Designing a minibinder against an Alkanindiges antirepressor domain protein

The surface covered by the binder was a mostly helical face of the target, where aromatic and other nonpolar side chains lay among charged ones, with loops along the edge. The target was an antirepressor protein C-terminal domain-containing protein from Alkanindiges, possibly just one domain of it.

Target sequence: MSSLPNGDYYRQLTLFQQEKQALIDRSICLTEAAKYFGIAPKAFIQQLHGLKLIYKPAKHWLGYQDKLNAGLLVQRPVEFTHSNGETGFRSQVLITPKGMRWLHRYLMPSMA

Starting binder, 80 residues: LEELIRKALEAFEAGKSIDDVFVDLLRGFRTMMGGFGGSSSDDDDDDDDDDENYNPEQAREARRFFDRIMEVIEELEARS

The predicted pose of the binder on its target:
């Protein structure tokens, strides 16, 4: 068994990144999730905001930290190009499979 | 949709997790419906471009199928 923390440390970091990427691959953006629920995207997003899942500090919706920690949401980096040609990154919030099942129970869209 | 559910149940019996079965069902449904508008990028979610792409008839059909998928998933959770 390894007695050195450095070797286990690097392997743990790699597994963590692989698990996060797999979760992102299985997660759904907000507008696609709205289509599954049959709700107009703006109305769906407002419902998520009212449930305190997401908030908009600037131009893009982000997940609250406690909801990210609970595994209901995940954020991925999205690359963009600044007007001066430099590469920048922003976060995109996604709904995990756990989050989709959680929302189905809470939204209860029983009446059209 | 029934064929997708049948295949997903076979995968569940083969040992797939409920979350993986759920994702497989959603992806298969998305493919059956010809995708939800193709590219699915979410660049600007501020303006009315999302409203212009919203089709109420398609949304009602999607909601009906999504509820069916969730019914199946809940049944599997109860059995496991």
């Amino acid at each position: 068994m390894s007695s050195l923390p450095n070797g286990d440390y690097y392997r743990q970091l790699t597994l963590f990144q692989q698990e996060k990427q797999a979760l992102i691959d299985r997660s759904i953006c907000l507008t696609e999730a709205a289509k599954y629920f049959g709700i107009a995207p703006k109305a769906f997003i407002q419902q998520l905001h009212g449930l305190k899942l997401i908030y908009k500090p600037a131009k893009h919706w982000l997940g609250y930290q406690d909801k990210l920690n609970a595994g209901l949401l995940v954020q991925r980096p999205v690359e963009f190009t600044h007007s001066n040609g430099e590469t920048g990154f922003r976060s995109q919030v996604l709904i995990t499979p756990k989050g989709m099942r959680w929302l189905h129970r809470y939204l209860m869209p029983s009446m059209a | 949709l029934e064929e997708l559910i049948r295949k997903a149940l076979e995968a569940f019996e083969a040992g797939k997790s409920i979350d993986d079965v759920f994702v497989d069902l959603l992806r298969g449904f998305r493919t059956m419906m010809g995708g939800f508008g193709g590219s699915s990028s979410d660049d600007d979610d501020d303006d009315d471009d999302d409203d212009e792409n919203y089709n109420p008839e398609q949304a009602r059909e999607a909601r009906r199928f999504f509820d069916r998928i969730m019914e199946v998933i809940e049944e599997l959770e109860a059995r496991s």

The binder's second and third helices lay against the target's Tyr36, Phe37, Met100, Arg101 and His104, joined by a long loop rich in aspartate. Each round altered the best design so far, called the baseline. All structures and outcomes were computed, with nothing measured in a laboratory.

Round 1 made the change M70L, and the model suggested that affinity stayed where it was. In the binder's third helix, Met70 had rested against the target's Arg101 and His104, and leucine did the same. One medium-sized nonpolar side chain apparently stood in for another, and the baseline kept methionine.

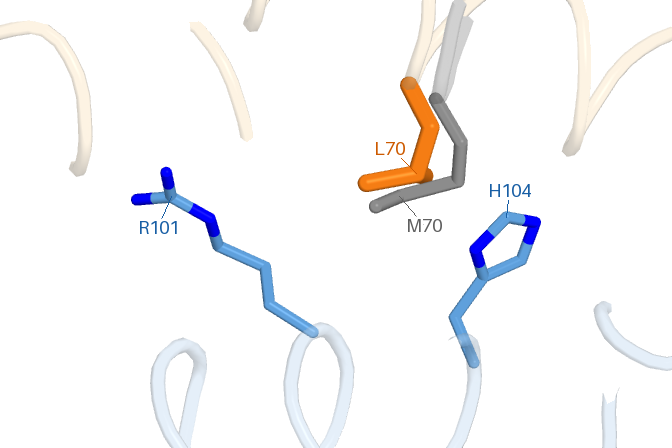
M70L beside the target's Arg101 and His104, with the old side chain gray, the new one orange and target residues blue. Dashes in these pictures mark polar contacts in a single prediction; a bond that most other predictions lack is treated as absent in the text.

Round 2 combined L26M and D46Y, and predicted affinity was essentially unaltered. In the binder's second helix, Met26 still lay against the target's Tyr36 but lacked the backbone hydrogen bond that Leu26 had made. In the loop, Asp46 gave up a salt bridge to the target's Lys56, and tyrosine only grazed Lys42. Neither change was kept.

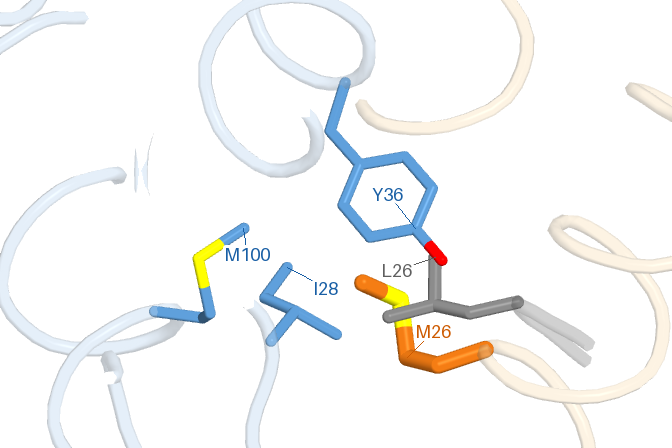
L26M with the target's Ile28, Tyr36 and Met100.

Round 3 paired I18E with M70F, and predicted affinity worsened. The binder's Glu18, in the second helix, formed a salt bridge to the target's Arg101, which isoleucine had only brushed, and Phe70 added the target's Met100 to its neighbors. However, the binder's Leu26 lost its hold on the target's Tyr36. The ring may have shifted the helices, but either change could have been responsible, and both were dropped.

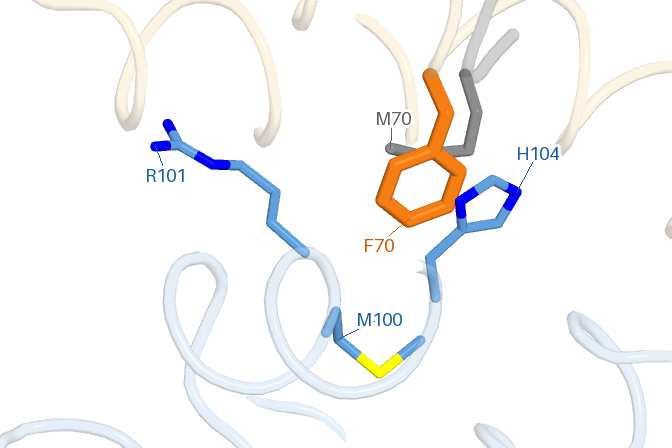
M70F with the target's Met100, Arg101 and His104.

Round 4 tested R30Y, and the computed verdict was neutral. Arg30, in the binder's second helix, had formed a salt bridge with the target's Glu32, whereas tyrosine leaned on the target's Tyr36. Aromatic packing perhaps made up for the lost charge pair. Arginine stayed.

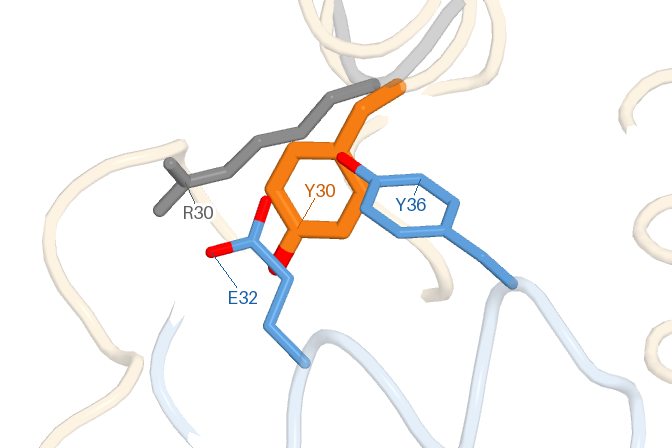
R30Y with the target's Glu32 and Tyr36.

In round 5, the model suggested that D46S left affinity much as before. Serine had no lasting contact to replace the salt bridge with the target's Lys56, but the binder's Asp44 picked up hydrogen bonds to the target's backbone at Leu30 and Thr31. The loop seemed able to compensate by rearranging, and the baseline stood.

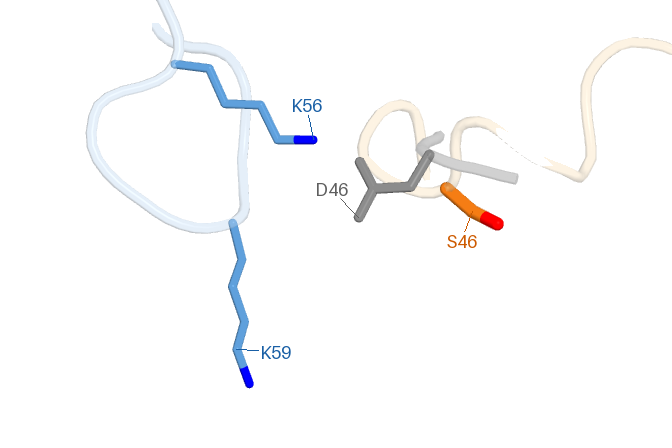
D46S with the target's Lys56 and Lys59.

Round 6 introduced F66Y, and predicted affinity was compromised. Phe66, in the binder's third helix, had nestled among the target's Tyr36, Phe37, Met100 and His104. Tyrosine kept these neighbors and hydrogen bonded to the Met100 backbone, but the binder lost hydrogen bonds from Leu26 to the target's Tyr36 and from Asp67 to its His104. Fitting a hydroxyl into this largely nonpolar site probably displaced the surrounding residues. The change was rejected.

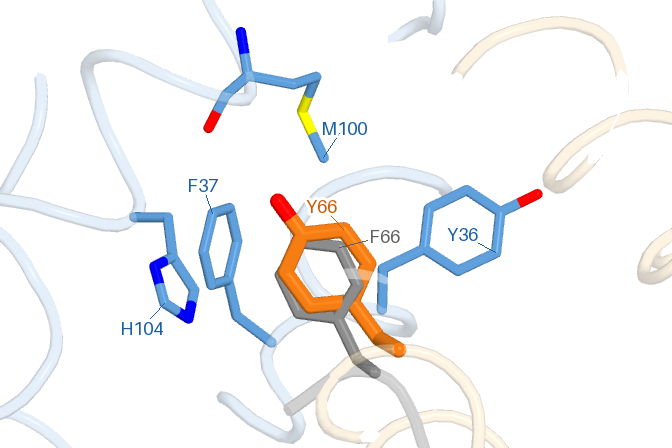
F66Y among the target's Tyr36, Phe37, Met100 and His104.

Round 7 brought D49P, and predicted affinity improved. Asp49, in the binder's loop, had made no stable contact, whereas proline settled against the target's Lys42 and Ile45. The binder's Asp46 also gained contact with the target's Cys29 and Leu30, including a hydrogen bond to the Leu30 backbone, although the helices lost contacts with two target prolines. Proline offers a nonpolar ring and restricts the backbone, so it plausibly helped seat a floppy loop. D49P entered the baseline.

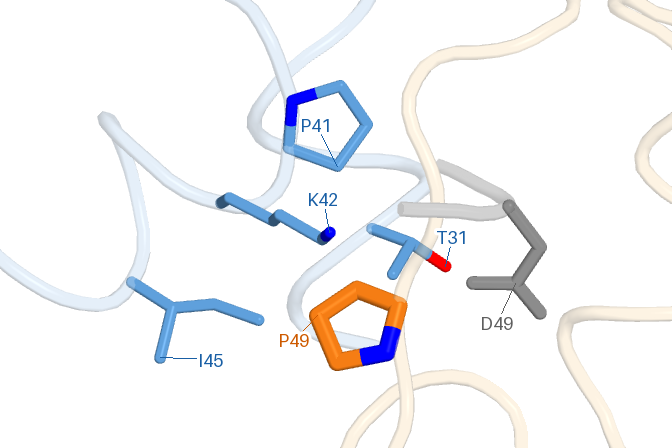
D49P with the target's Thr31, Pro41, Lys42 and Ile45, the old binder overlaid on the new pose.

Round 8 tried D42A, with a neutral computed verdict. Neither aspartate nor alanine at this binder loop position held on to the target, so the charge seemed dispensable. A salt bridge appeared elsewhere, between the binder's Glu77 and the target's Arg105, without evident benefit. The change was set aside.

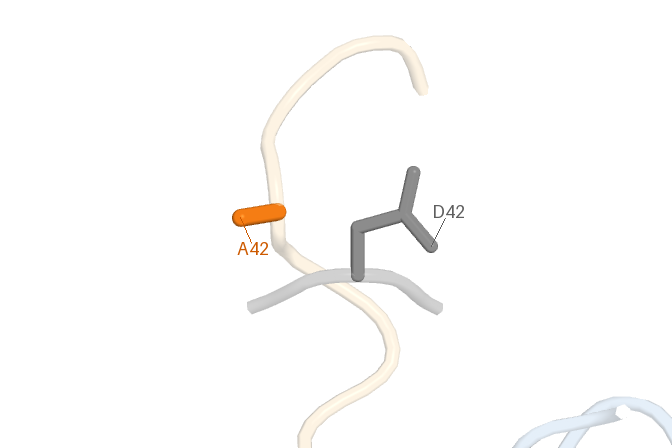
D42A, the old binder overlaid on the new pose, with no target residue near enough to draw.

For round 9, the model suggested that E77Q left affinity where it was. Glu77, late in the binder's third helix, had formed a salt bridge with the target's Arg101, which the uncharged glutamine scarcely reached. This peripheral charge pair was probably worth little, as is common where water competes. Glutamate remained.

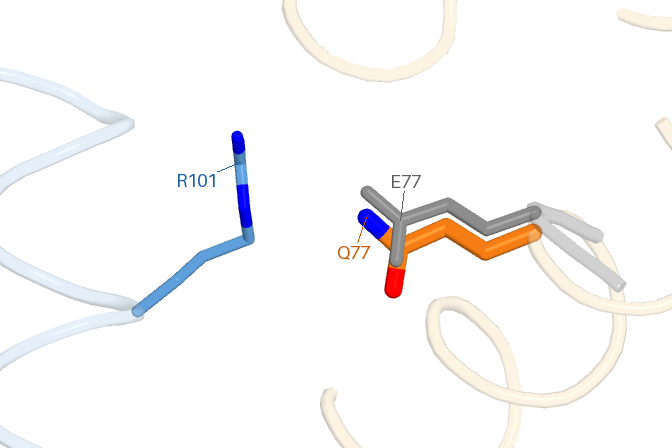
E77Q beside the target's Arg101.

Round 10 made the change M70I, and predicted affinity improved. Isoleucine touched the same target residues as methionine, Arg101 and His104. The binder's Ile73 now also rested on that arginine, while its Asp19 lost a salt bridge to it. Branching close to the backbone may have given a snugger fit than methionine or leucine offered, though leucine had been tested on an earlier baseline and the contacts did not settle the reason. M70I joined D49P in the baseline.

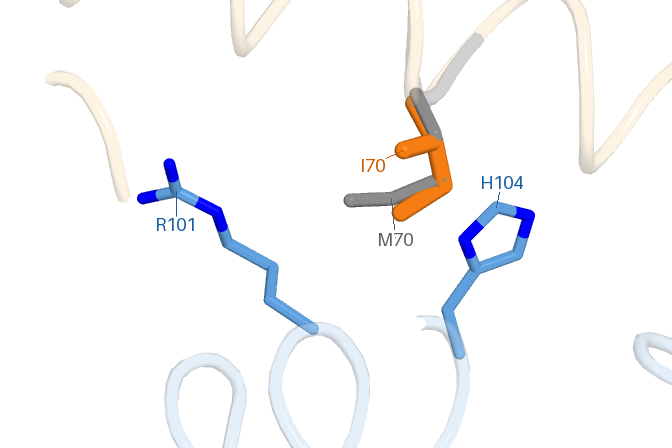
M70I beside the target's Arg101 and His104.

Round 11 introduced E74W, and predicted affinity was maintained. In the binder's third helix, Glu74 had skimmed the target's Arg101, and tryptophan merely skimmed Arg105. The target's Arg101 regained the binder's Asp19 and lost its Ile73. The large ring seemingly found nothing to fill, and it was not kept.

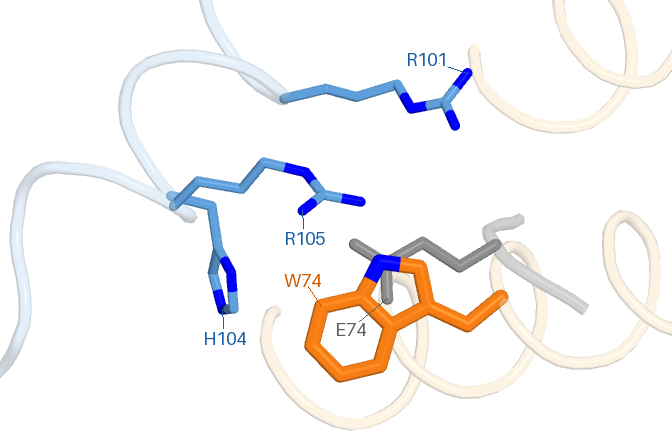
E74W with the target's Arg101, His104 and Arg105.

Round 12 tested Y54R, and the computed verdict was a loss. Tyr54, near the end of the binder's loop, had covered the target's Ile39 and Ala40, whereas arginine found no steady partner. The binder's Asp46 also lost its hydrogen bonds to the target's backbone at Leu30 and Thr31. The ring probably anchored the loop on a nonpolar patch that suited a flexible, charged side chain poorly. Tyrosine stayed.

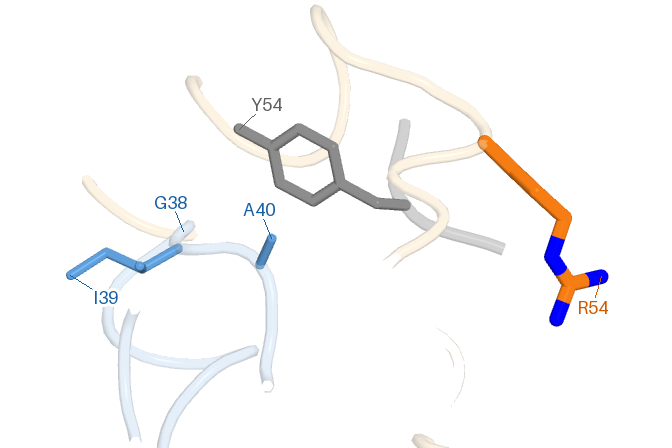
Y54R with the target's Gly38, Ile39 and Ala40.

Round 13 combined F36W and D46Y, and the model suggested lower affinity than before. In the binder's loop, Trp36 kept phenylalanine's contacts with the target's Lys35 and Tyr36 and added a backbone hydrogen bond to Lys35. Tyr46 reached the target's Thr31, Arg90 and Gln92, but gave up aspartate's hydrogen bonds to Leu30 and Thr31. The binder's Phe29 also left the target's Tyr36. This round alone could not apportion the loss, and both changes were discarded.

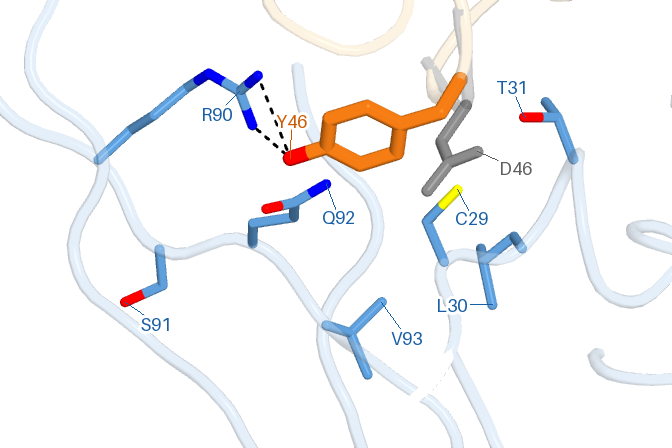
D46Y with the target's Cys29, Leu30, Thr31, Arg90, Ser91, Gln92 and Val93.

Round 14 took D46Y alone, and predicted affinity was compromised. Tyrosine made only glancing contact with the target's Ile45 and Arg90, and the binder's Asp47 lost a backbone hydrogen bond to the target's Lys56. D46Y could therefore account for the previous loss without F36W. Replacing Asp46 had been tolerated in rounds 2 and 5, probably because it had not yet docked against the target's Leu30 and Thr31, where a small carboxylate could accept hydrogen bonds from the backbone. Aspartate was retained.

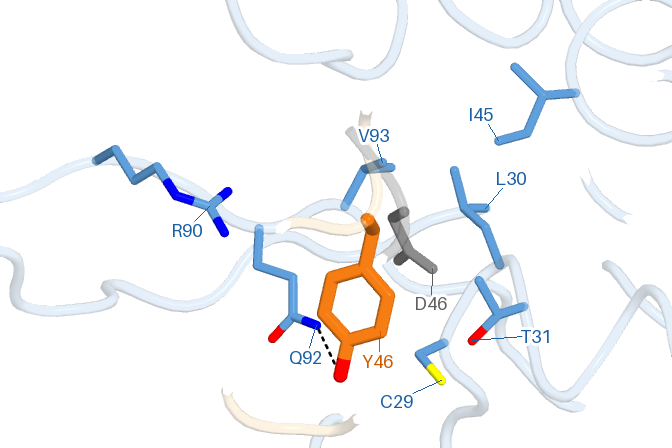
D46Y with the target's Cys29, Leu30, Thr31, Ile45, Arg90, Gln92 and Val93.

Round 15 paired S41D with R64S, and predicted affinity was maintained. Neither binder position, one in the loop and one in the third helix, had a lasting target contact before or after. The added net negative charge brought no apparent benefit, and the baseline stood.

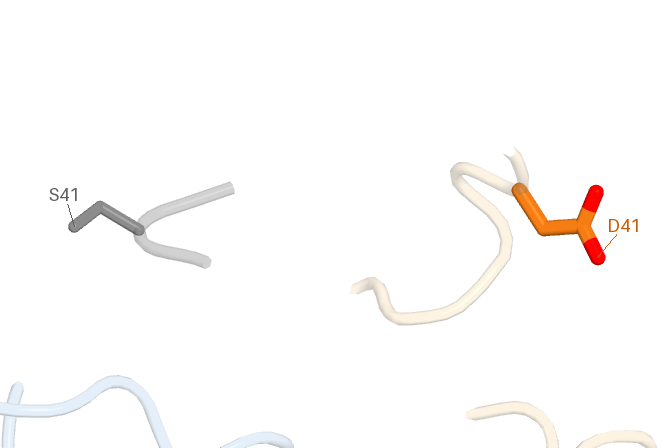
S41D, the old binder overlaid on the new pose, with no target residue within drawing range.

Round 16 tried D42E, and the computed verdict was neutral. Lengthening this acidic side chain in the binder's loop still produced no steady contact, consistent with the indifference to alanine there. The change was not adopted.

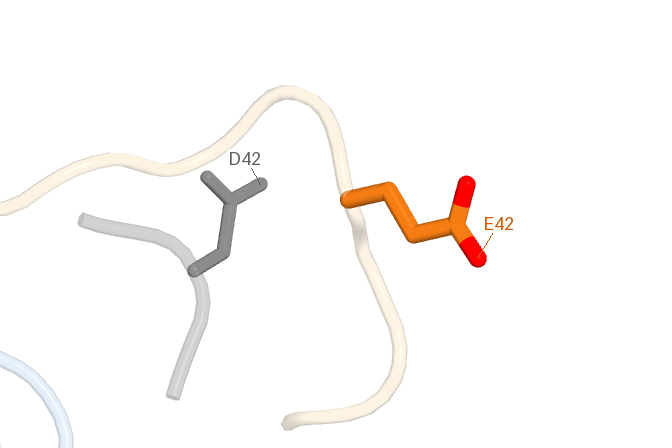
D42E, the old binder overlaid on the new pose, with no target residue close enough to show.

In round 17, the model suggested that D43W left affinity about the same. Asp43 in the binder's loop had lacked a stable partner, while tryptophan lay across the target's Val78, Arg90 and Gln92. These contacts did not explain the flat result, although the cost of ordering a mobile segment may have offset them. Aspartate stayed.

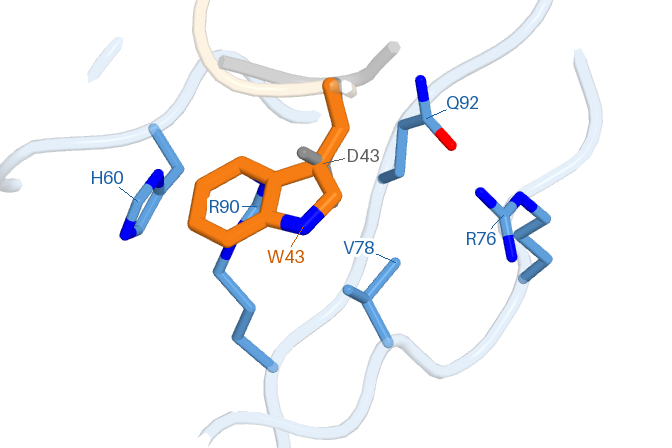
D43W with the target's His60, Arg76, Val78, Arg90 and Gln92.

Round 18 combined F29I and F66L, and predicted affinity improved. Ile29, in the binder's second helix, touched the target's Tyr36 as phenylalanine had. Leu66 kept the target's Tyr36, Phe37 and His104 as neighbors but no longer reached Met100. Smaller aliphatic side chains may have let the helices settle better around the target's rings, though neither change was tested alone. Both were carried forward.

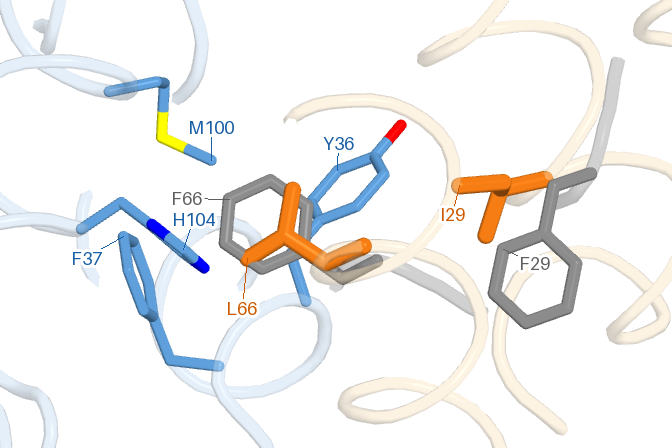
F29I and F66L with the target's Tyr36, Phe37, Met100 and His104.

That design, carrying F29I, D49P, F66L and M70I, was the best overall. It was predicted to bind far better than the starting binder, with a confidently modelled interface.

Final binder: LEELIRKALEAFEAGKSIDDVFVDLLRGIRTMMGGFGGSSSDDDDDDDPDDENYNPEQAREARRFLDRIIEVIEELEARS

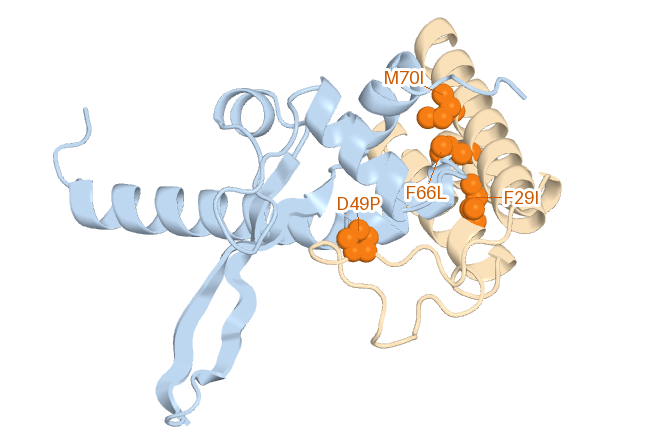
The whole final complex, with the target pale blue, the binder pale orange and side chains that differ from the start as orange spheres.

On the target's helical face, the predictions favored nonpolar side chains of moderate size. The binder's Leu26, Ile29 and Leu66 gathered around the target's Tyr36, with Leu66 also meeting Phe37 and His104. Isoleucine was preferred at binder position 70, against the target's Arg101 and His104. The binder's Phe22 covered the target's Pro97, Met100 and Arg101 but was never varied.

In the binder's loop, the predictions favored proline at 49 against the target's Pro41, Lys42 and Ile45, tyrosine at 54 over its Ile39 and Ala40, and aspartate at 46 hydrogen bonded to its Leu30 and Thr31. They argued against a hydroxyl-bearing ring at binder position 66, arginine at 54, tyrosine at 46 once the loop was seated, and the pairing of Glu18 with Phe70. Salt bridges from binder positions 30 and 77 appeared replaceable, and neither tryptophan at 43 or 74 nor the charge changes away from the interface offered a predicted gain.